# Editing a nanobody against Pseudomonas signal peptidase I

The site on Pseudomonas signal peptidase I posed a problem of mixed chemistry. Much of it lay on loops, where aromatic rings and prolines sat beside charged side chains and exposed backbone. A binder had to cover the nonpolar surfaces while finding partners for the polar groups that it shielded from water. Every structure and binding outcome described here came from computation, and none from experiment.

Target sequence: MNKHARFMIRALPLTALMVAASLYVTTRYGVGIDPQKNTCLDWRVFIIDKHNTSVERDGIYAFKSTQMEPYFRNGTVIIKYVRGVTGDRVTVNTDQISINGAVRGQGLLLADKLGMPTTRYVRDEIVPLDKFWFMGTSSDSFDSRYWGYVGQSEVIGKAYPIW

Starting nanobody (VHH) sequence: QVQLQESGGGLVQPGGSLRLSCAASGFTFSDYNTGWFRQAPGKEREFVAASSRGGVSTNYADSVKGRFTISTDNAKNTVYLQMNSLNSGDTAVYYCAADDNSDGIRLVPSFYDYWGQGTQVTVSS

Backbone model:
Amino acid sequence: MNKHARFMIRALPLTALMVAASLYVTTRYGVGIDPQKNTCLDWRVFIIDKHNTSVERDGIYAFKSTQMEPYFRNGTVIIKYVRGVTGDRVTVNTDQISINGAVRGQGLLLADKLGMPTTRYVRDEIVPLDKFWFMGTSSDSFDSRYWGYVGQSEVIGKAYPIW
Amino acid sequence: QVQLQESGGGLVQPGGSLRLSCAASGFTFSDYNTGWFRQAPGKEREFVAASSRGGVSTNYADSVKGRFTISTDNAKNTVYLQMNSLNSGDTAVYYCAADDNSDGIRLVPSFYDYWGQGTQVTVSS
Repeated sequence: MNKHARFMIRALPLTALMVAASLYVTTRYGVGIDPQKNTCLDWRVFIIDKHNTSVERDGIYAFKSTQMEPYFRNGTVIIKYVRGVTGDRVTVNTDQISINGAVRGQGLLLADKLGMPTTRYVRDEIVPLDKFWFMGTSSDSFDSRYWGYVGQSEVIGKAYPIW
Repeated sequence: QVQLQESGGGLVQPGGSLRLSCAASGFTFSDYNTGWFRQAPGKEREFVAASSRGGVSTNYADSVKGRFTISTDNAKNTVYLQMNSLNSGDTAVYYCAADDNSDGIRLVPSFYDYWGQGTQVTVSS
């Protein structure tokens, strides 16, 4: 086999490897777009690593909403910070939301729009096994302070802000 | 001052089409969540269609999916509702609404702070 034939034979496996790598990247990663530009998070576009579902405190994760109608259609992808993980202490009072004694949010501004007194959302409890407390950064974020924990089975993957 | 004005309502035969328009003043639609709601006589205002700020995602009531399309024209600062295959159940006053809620809760009327005056759509048999 001459030098040119050997080169072409070796080039085919490299091309196939590049195609396989491209398919791997496109199936592992997703793109998440925050439809509420500049409001809940500082970022609008995220890369979601669907193979990274090991939730860590203070990371950004995507999850698929369930049983949040009429507020969100079932299956809506939601991206927020995780501020509480299994074993953390969550304290919600009328003025602030704290995780392990550190203030992570302020206010229950949406209680009125939900038709409920703020006292409905007051709690002081330990995050259950394989449950997570999600929060946005804005004062009017619709997050776990109103709808509670998200389970491990609902987590899509870790979100990485790109813009 | 934020104001919304609907137009394009009227009388239409069953199976017909209409396009409603909602022009905004005092704000830019791309910065707000927008929605269409309707209210038939003796009934509560119900969700029809919604679009996130920037037009990134849309939602439709099950009763209108596949027949109605929400869209925006940022150059005209106007939101449209294209209504096709109309039937008598679509007869109502249609309202345009807008809000700037951070999470884009678009299916519930109580979350919208700004409303238009309404435009009548009548589907005659």

Residues were numbered sequentially along each chain, without an antibody numbering scheme. At the start, the nanobody's CDR3 loop made most of the contacts, while CDR2 rested against the target's P35 to K37 segment. A script chose the edits, and each variant was built from the running best and compared with it.

## CDR3 and the surrounding target surface

The first variant carried G104N in CDR3, where the glycine had only grazed target Q36. It ranked lower than the starting design. The variant could not be placed reliably on the target, so no new contacts explained the result. Glycine allows tight turns and takes little room, and asparagine may have disturbed the loop's shape.

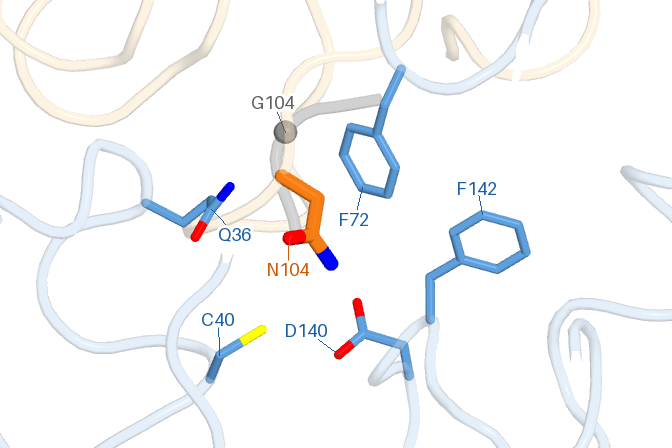
G104N laid onto the earlier design's pose, with the old residue gray, the new side chain orange, and target Q36, C40, F72, D140 and F142 blue. Dashes in these pictures mark polar contacts in a single prediction; the text counts only contacts that most of the models share.

N101H replaced a CDR3 asparagine that made glancing contact with target L110 and D140. The edit was predicted to be deleterious. Its pose was too uncertain to show how the larger imidazole ring sat, and the starting design was kept.

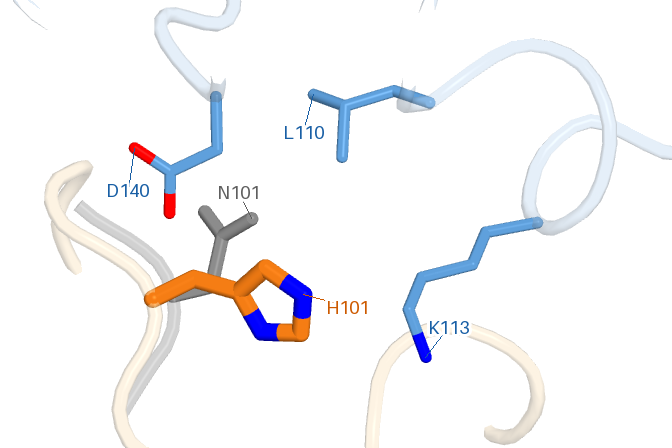
N101H with target L110, K113 and D140.

D113E lengthened the CDR3 aspartate that formed a salt bridge with target K113. This variant ranked lower and gave no dependable model of the complex. Because glutamate keeps the negative charge, the loss may have come from its extra reach or flexibility.

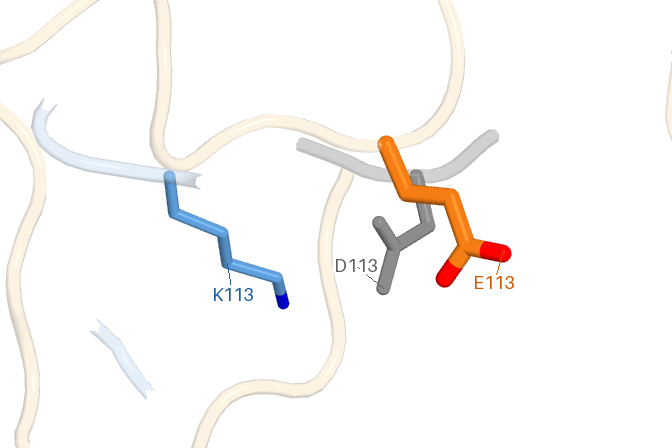
The binder edit D113E beside target K113.

The next variant combined N101H with R106F, both in CDR3. N101 had brushed target L110 and D140, while R106 had no consistent partner on the target. The pair ranked far higher and became the running best. H101 lay against target L110 and D140 and hydrogen-bonded to the D140 backbone. F106 settled among target Y71, F72 and F142, while binder I105 gave up its packing against Y71 and F142. Elsewhere, binder N59 gained a hydrogen bond to target R73.

A phenyl ring can bury itself in an aromatic cluster without the cost of stripping water from a charge. Since N101H alone had ranked lower, R106F appeared to make the difference, although it remained unknown whether the histidine helped in its presence.

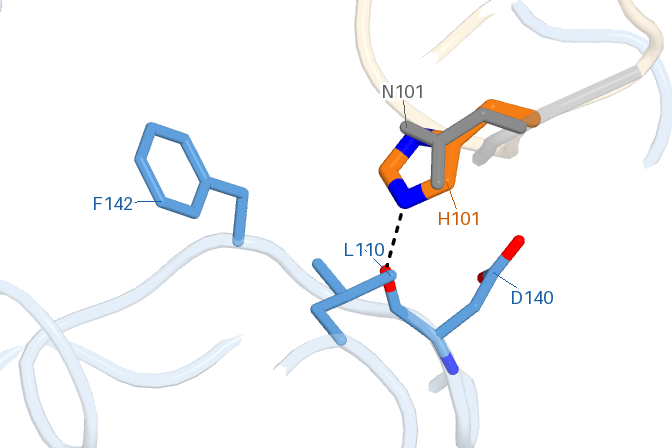
N101H with target L110, D140 and F142.

V108D put a carboxylate in place of the CDR3 valine that rested on target P70 and Y71. It was predicted to weaken binding and was dropped. D108 still touched Y71 and made a main-chain hydrogen bond with P70, but no longer packed against the proline. That bond probably did not repay the cost of placing a charge on a nonpolar surface.

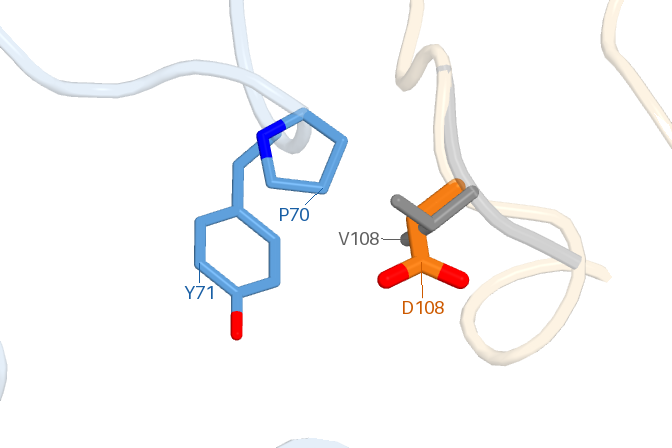
V108D with target P70 and Y71.

## CDR2, the target's I33 strand and its R73 loop

S57Y enlarged a CDR2 serine that had no lasting contact with the target. The edit was predicted to be beneficial and was carried forward. Y57 packed against target I33 and P35 and hydrogen-bonded to the I33 backbone, while binder V56 lost its contact with P35. Tyrosine seemed to suit this spot because it could span a gap that serine could not, offering both a ring for packing and a polar group.

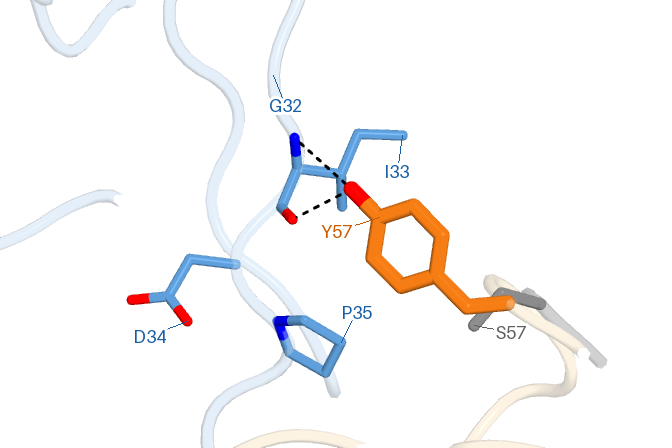
S57Y with target G32, I33, D34 and P35.

At the neighbouring position, V56R replaced a valine that now lay against target I33 and W43. The variant ranked below the running best. R56 came close to target R44, suggesting that a hydrophobic contact had been traded for repulsion between positive charges.

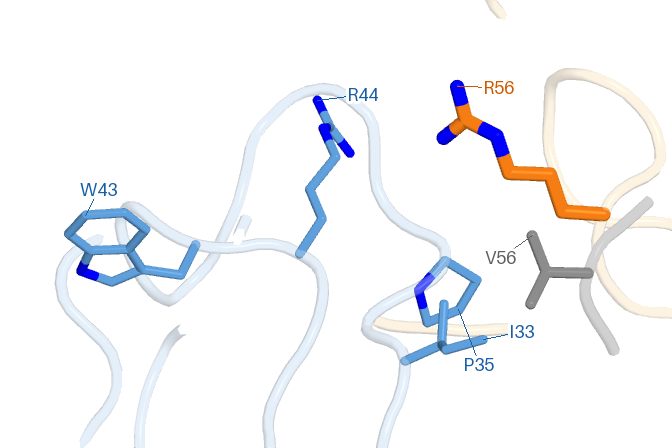
V56R with target I33, P35, W43 and R44.

N59K changed the CDR2 asparagine that both packed against target R73 and hydrogen-bonded to it. Binding was predicted to weaken greatly. K59 formed a salt bridge with target E69 instead, and binder Y57 lost its packing and hydrogen bond to target I33. Lysine is a poor partner for arginine, and its move to E69 may have pulled CDR2 out of position. A new salt bridge was evidently no guarantee of a gain.

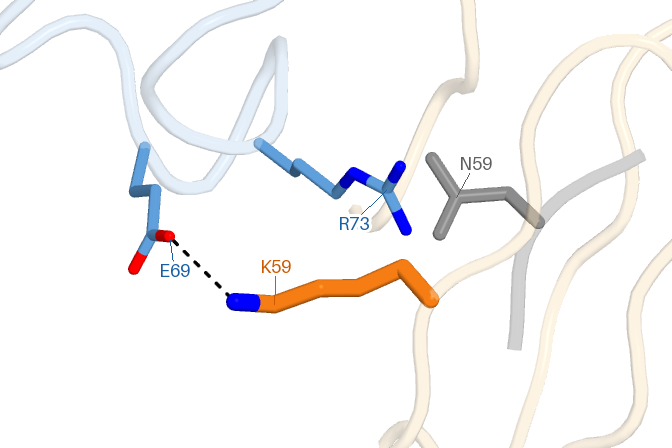
N59K with target E69 and R73.

V56F and Y57P were then made together. V56 had contacted target I33 and W43, and Y57 had covered I33 and P35 while bonding to the I33 backbone. The combination was predicted to be roughly neutral, so the running best stayed. Both new residues only skimmed target P35, although in CDR1, binder D31 reached target K37 and binder N33 hydrogen-bonded to target Q36. Those gains may have offset the lost tyrosine contacts, but this variant alone could not separate the edits.

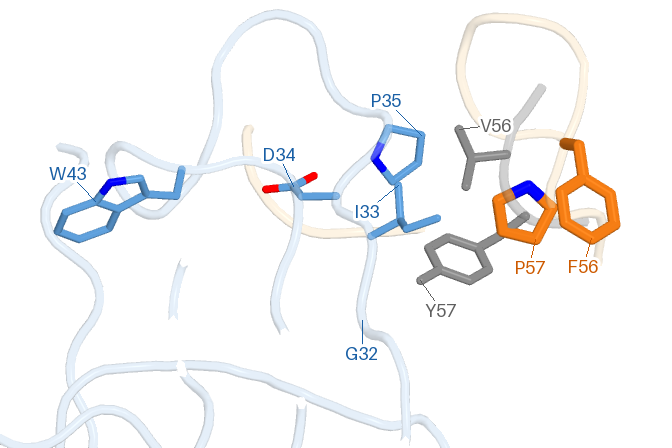
Y57P and V56F with target G32, I33, D34, P35 and W43.

## The target's aromatic cluster and P35

G104V and F106L came as a pair in CDR3. G104 had lightly touched target F72, and F106 had sat among target Y71, F72 and F142. This variant ranked lower. V104 packed against target P35, but L106 kept only a marginal contact with Y71. Binder I105 took over the aromatic cluster, and binder L107 lost its packing and main-chain hydrogen bond with target Y71. Leucine may have filled the cluster less well, or valine may have distorted the loop at the former glycine.

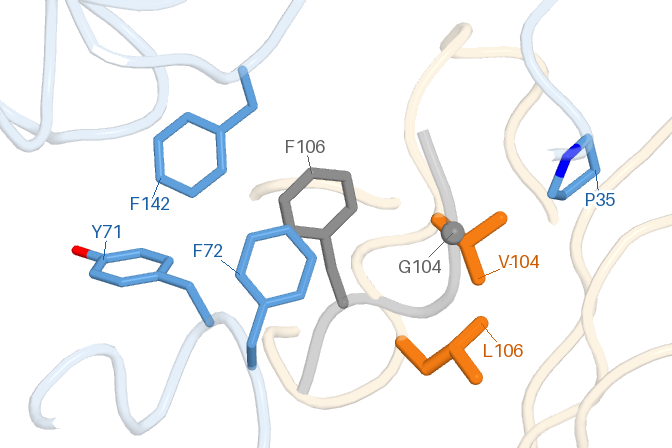
F106L and G104V with target P35, Y71, F72 and F142.

V56F was next made alone, replacing the CDR2 valine that touched target I33 and W43. It was predicted to strengthen binding, and the variant became the running best. F56 packed against target I33 and P35. In CDR1, D31 gained a salt bridge with target K37, and N33 a hydrogen bond to target Q36. A large, uncharged ring probably covered this patch better than valine while avoiding the repulsion seen with arginine. The result also implied that Y57P had cancelled the benefit in the earlier pair.

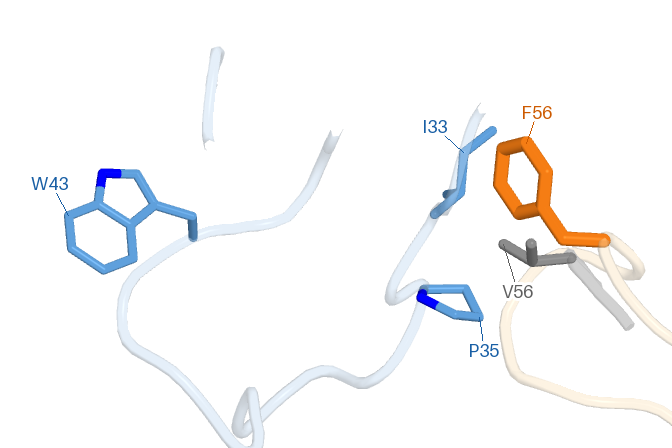
V56F with target I33, P35 and W43.

I105L moved the branch point of a CDR3 side chain that now had only faint contact with target Y71 and F72. The ranking was essentially unchanged, and isoleucine was kept. L105 just reached F72, consistent with a peripheral role. The CDR1 contacts with target Q36 and K37 also disappeared, which suggested that they contributed little.

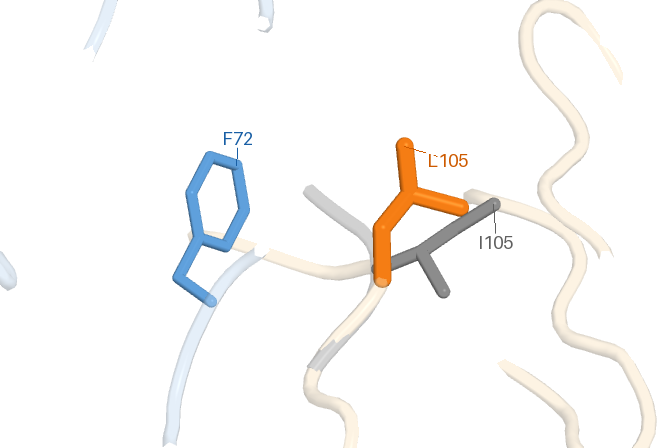
I105L with target F72.

## The target's polar loops and helix

S102Q and D103F altered adjacent polar residues in CDR3. S102 had packed against target C40 and hydrogen-bonded to S138 and D140. D103 had formed a salt bridge with target K80 and hydrogen bonds with Q36 and the F142 backbone. The pair was predicted to be strongly deleterious, and no trustworthy pose emerged. Bulkier side chains probably disrupted a closely fitted polar network, and phenylalanine could not pair with K80, but neither edit was tested alone.

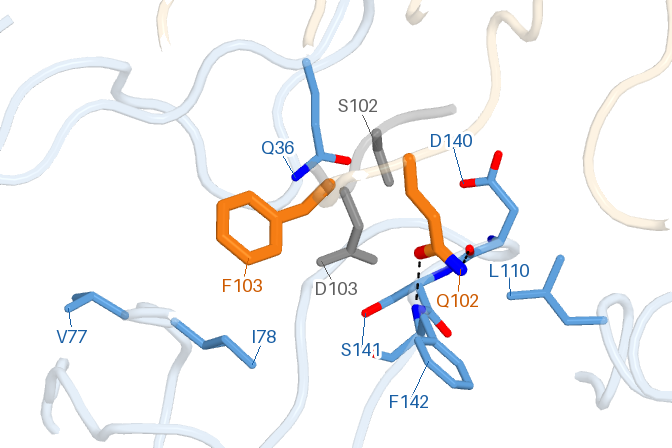
S102Q and D103F with target Q36, V77, I78, L110, D140, S141 and F142.

Another variant joined D31Q in CDR1 with F111I in CDR3. D31 had been salt-bridged to target K37, while F111 had spanned target Y71 and the helix residues L110, K113 and L114. It ranked far lower than the running best. Q31 lay against target D42, and I111 retained only K113. Isoleucine seemed too small to bridge the helix and Y71, although the loss of the charge at position 31 could also have mattered.

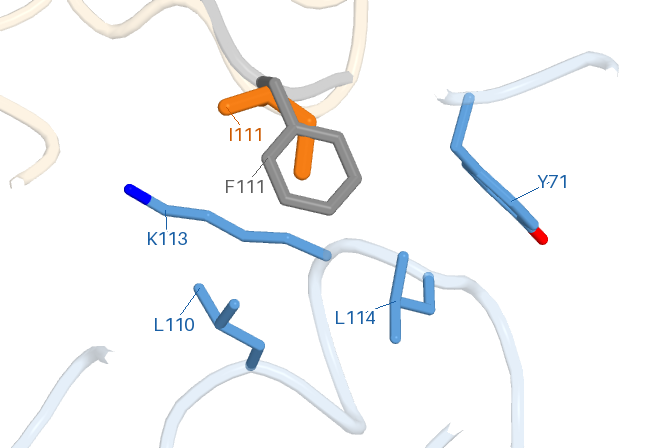
F111I with target Y71, L110, K113 and L114.

R53D in CDR2 was paired with F111L. R53 had stretched along target P35, Q36 and K37 and bonded to the P35 backbone, though it sat near the positive R44. F111 had again linked target Y71 to the helix. The edits were predicted to weaken binding by a wide margin. D53 hydrogen-bonded to the Q36 and K37 backbone but packed only against Q36. L111 kept target K113 and L114 while losing Y71 and L110, and binder S102 lost its hydrogen bonds to target D140. Any relief of charge repulsion was apparently outweighed by these losses, which could not be assigned to either edit alone.

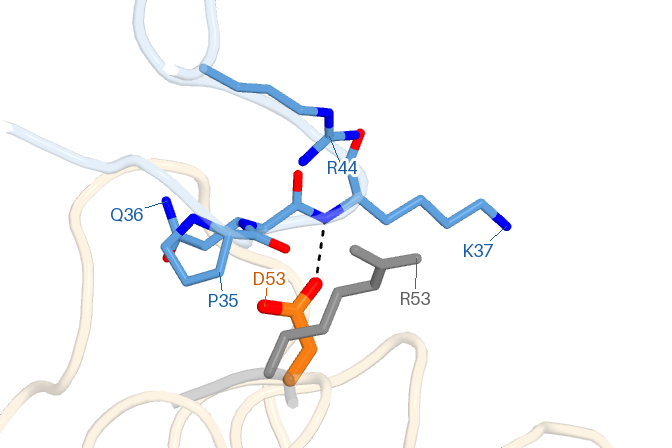
R53D with target P35, Q36, K37 and R44.

## The whole interface

The overall best design carried V56F, S57Y, N101H and R106F. It ranked far higher than the start, and its interface was predicted with moderate confidence.

Final sequence: QVQLQESGGGLVQPGGSLRLSCAASGFTFSDYNTGWFRQAPGKEREFVAASSRGGFYTNYADSVKGRFTISTDNAKNTVYLQMNSLNSGDTAVYYCAADDHSDGIFLVPSFYDYWGQGTQVTVSS

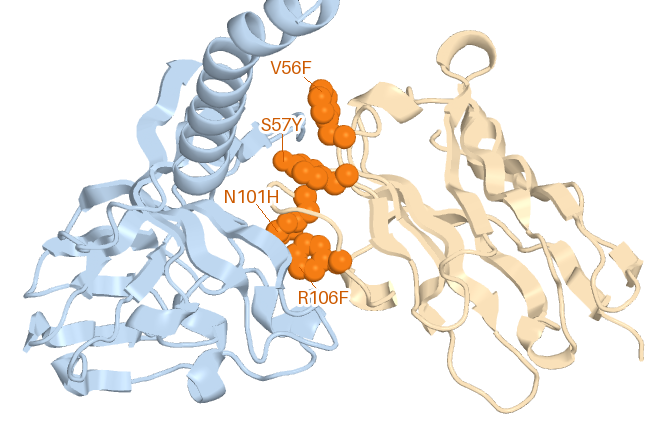
The final complex, with the target pale blue, the binder pale orange and the side chains that differ from the start as orange spheres.

The predictions favored aromatic binder side chains on the target's nonpolar patches: F106 in the Y71, F72 and F142 cluster, F56 and Y57 over I33 and P35, and F111 between Y71 and the helix. Variants with aliphatic residues at 106 or 111 ranked lower, although each carried a second edit. H101 was favored only alongside F106.

Around those rings, the predictions favored keeping compact polar residues: S102 by target S138 and D140, D103 by target K80, N59 by target R73, and D113 by target K113. They also favored retaining G104, a nonpolar V108 and R53, though the evidence for positions 53, 102 and 103 came only from paired edits. Position 105 tolerated leucine. The changes they disfavored were positive charge near target R44 or R73, a carboxylate against target P70 and Y71, and added bulk at binder positions 102 to 104.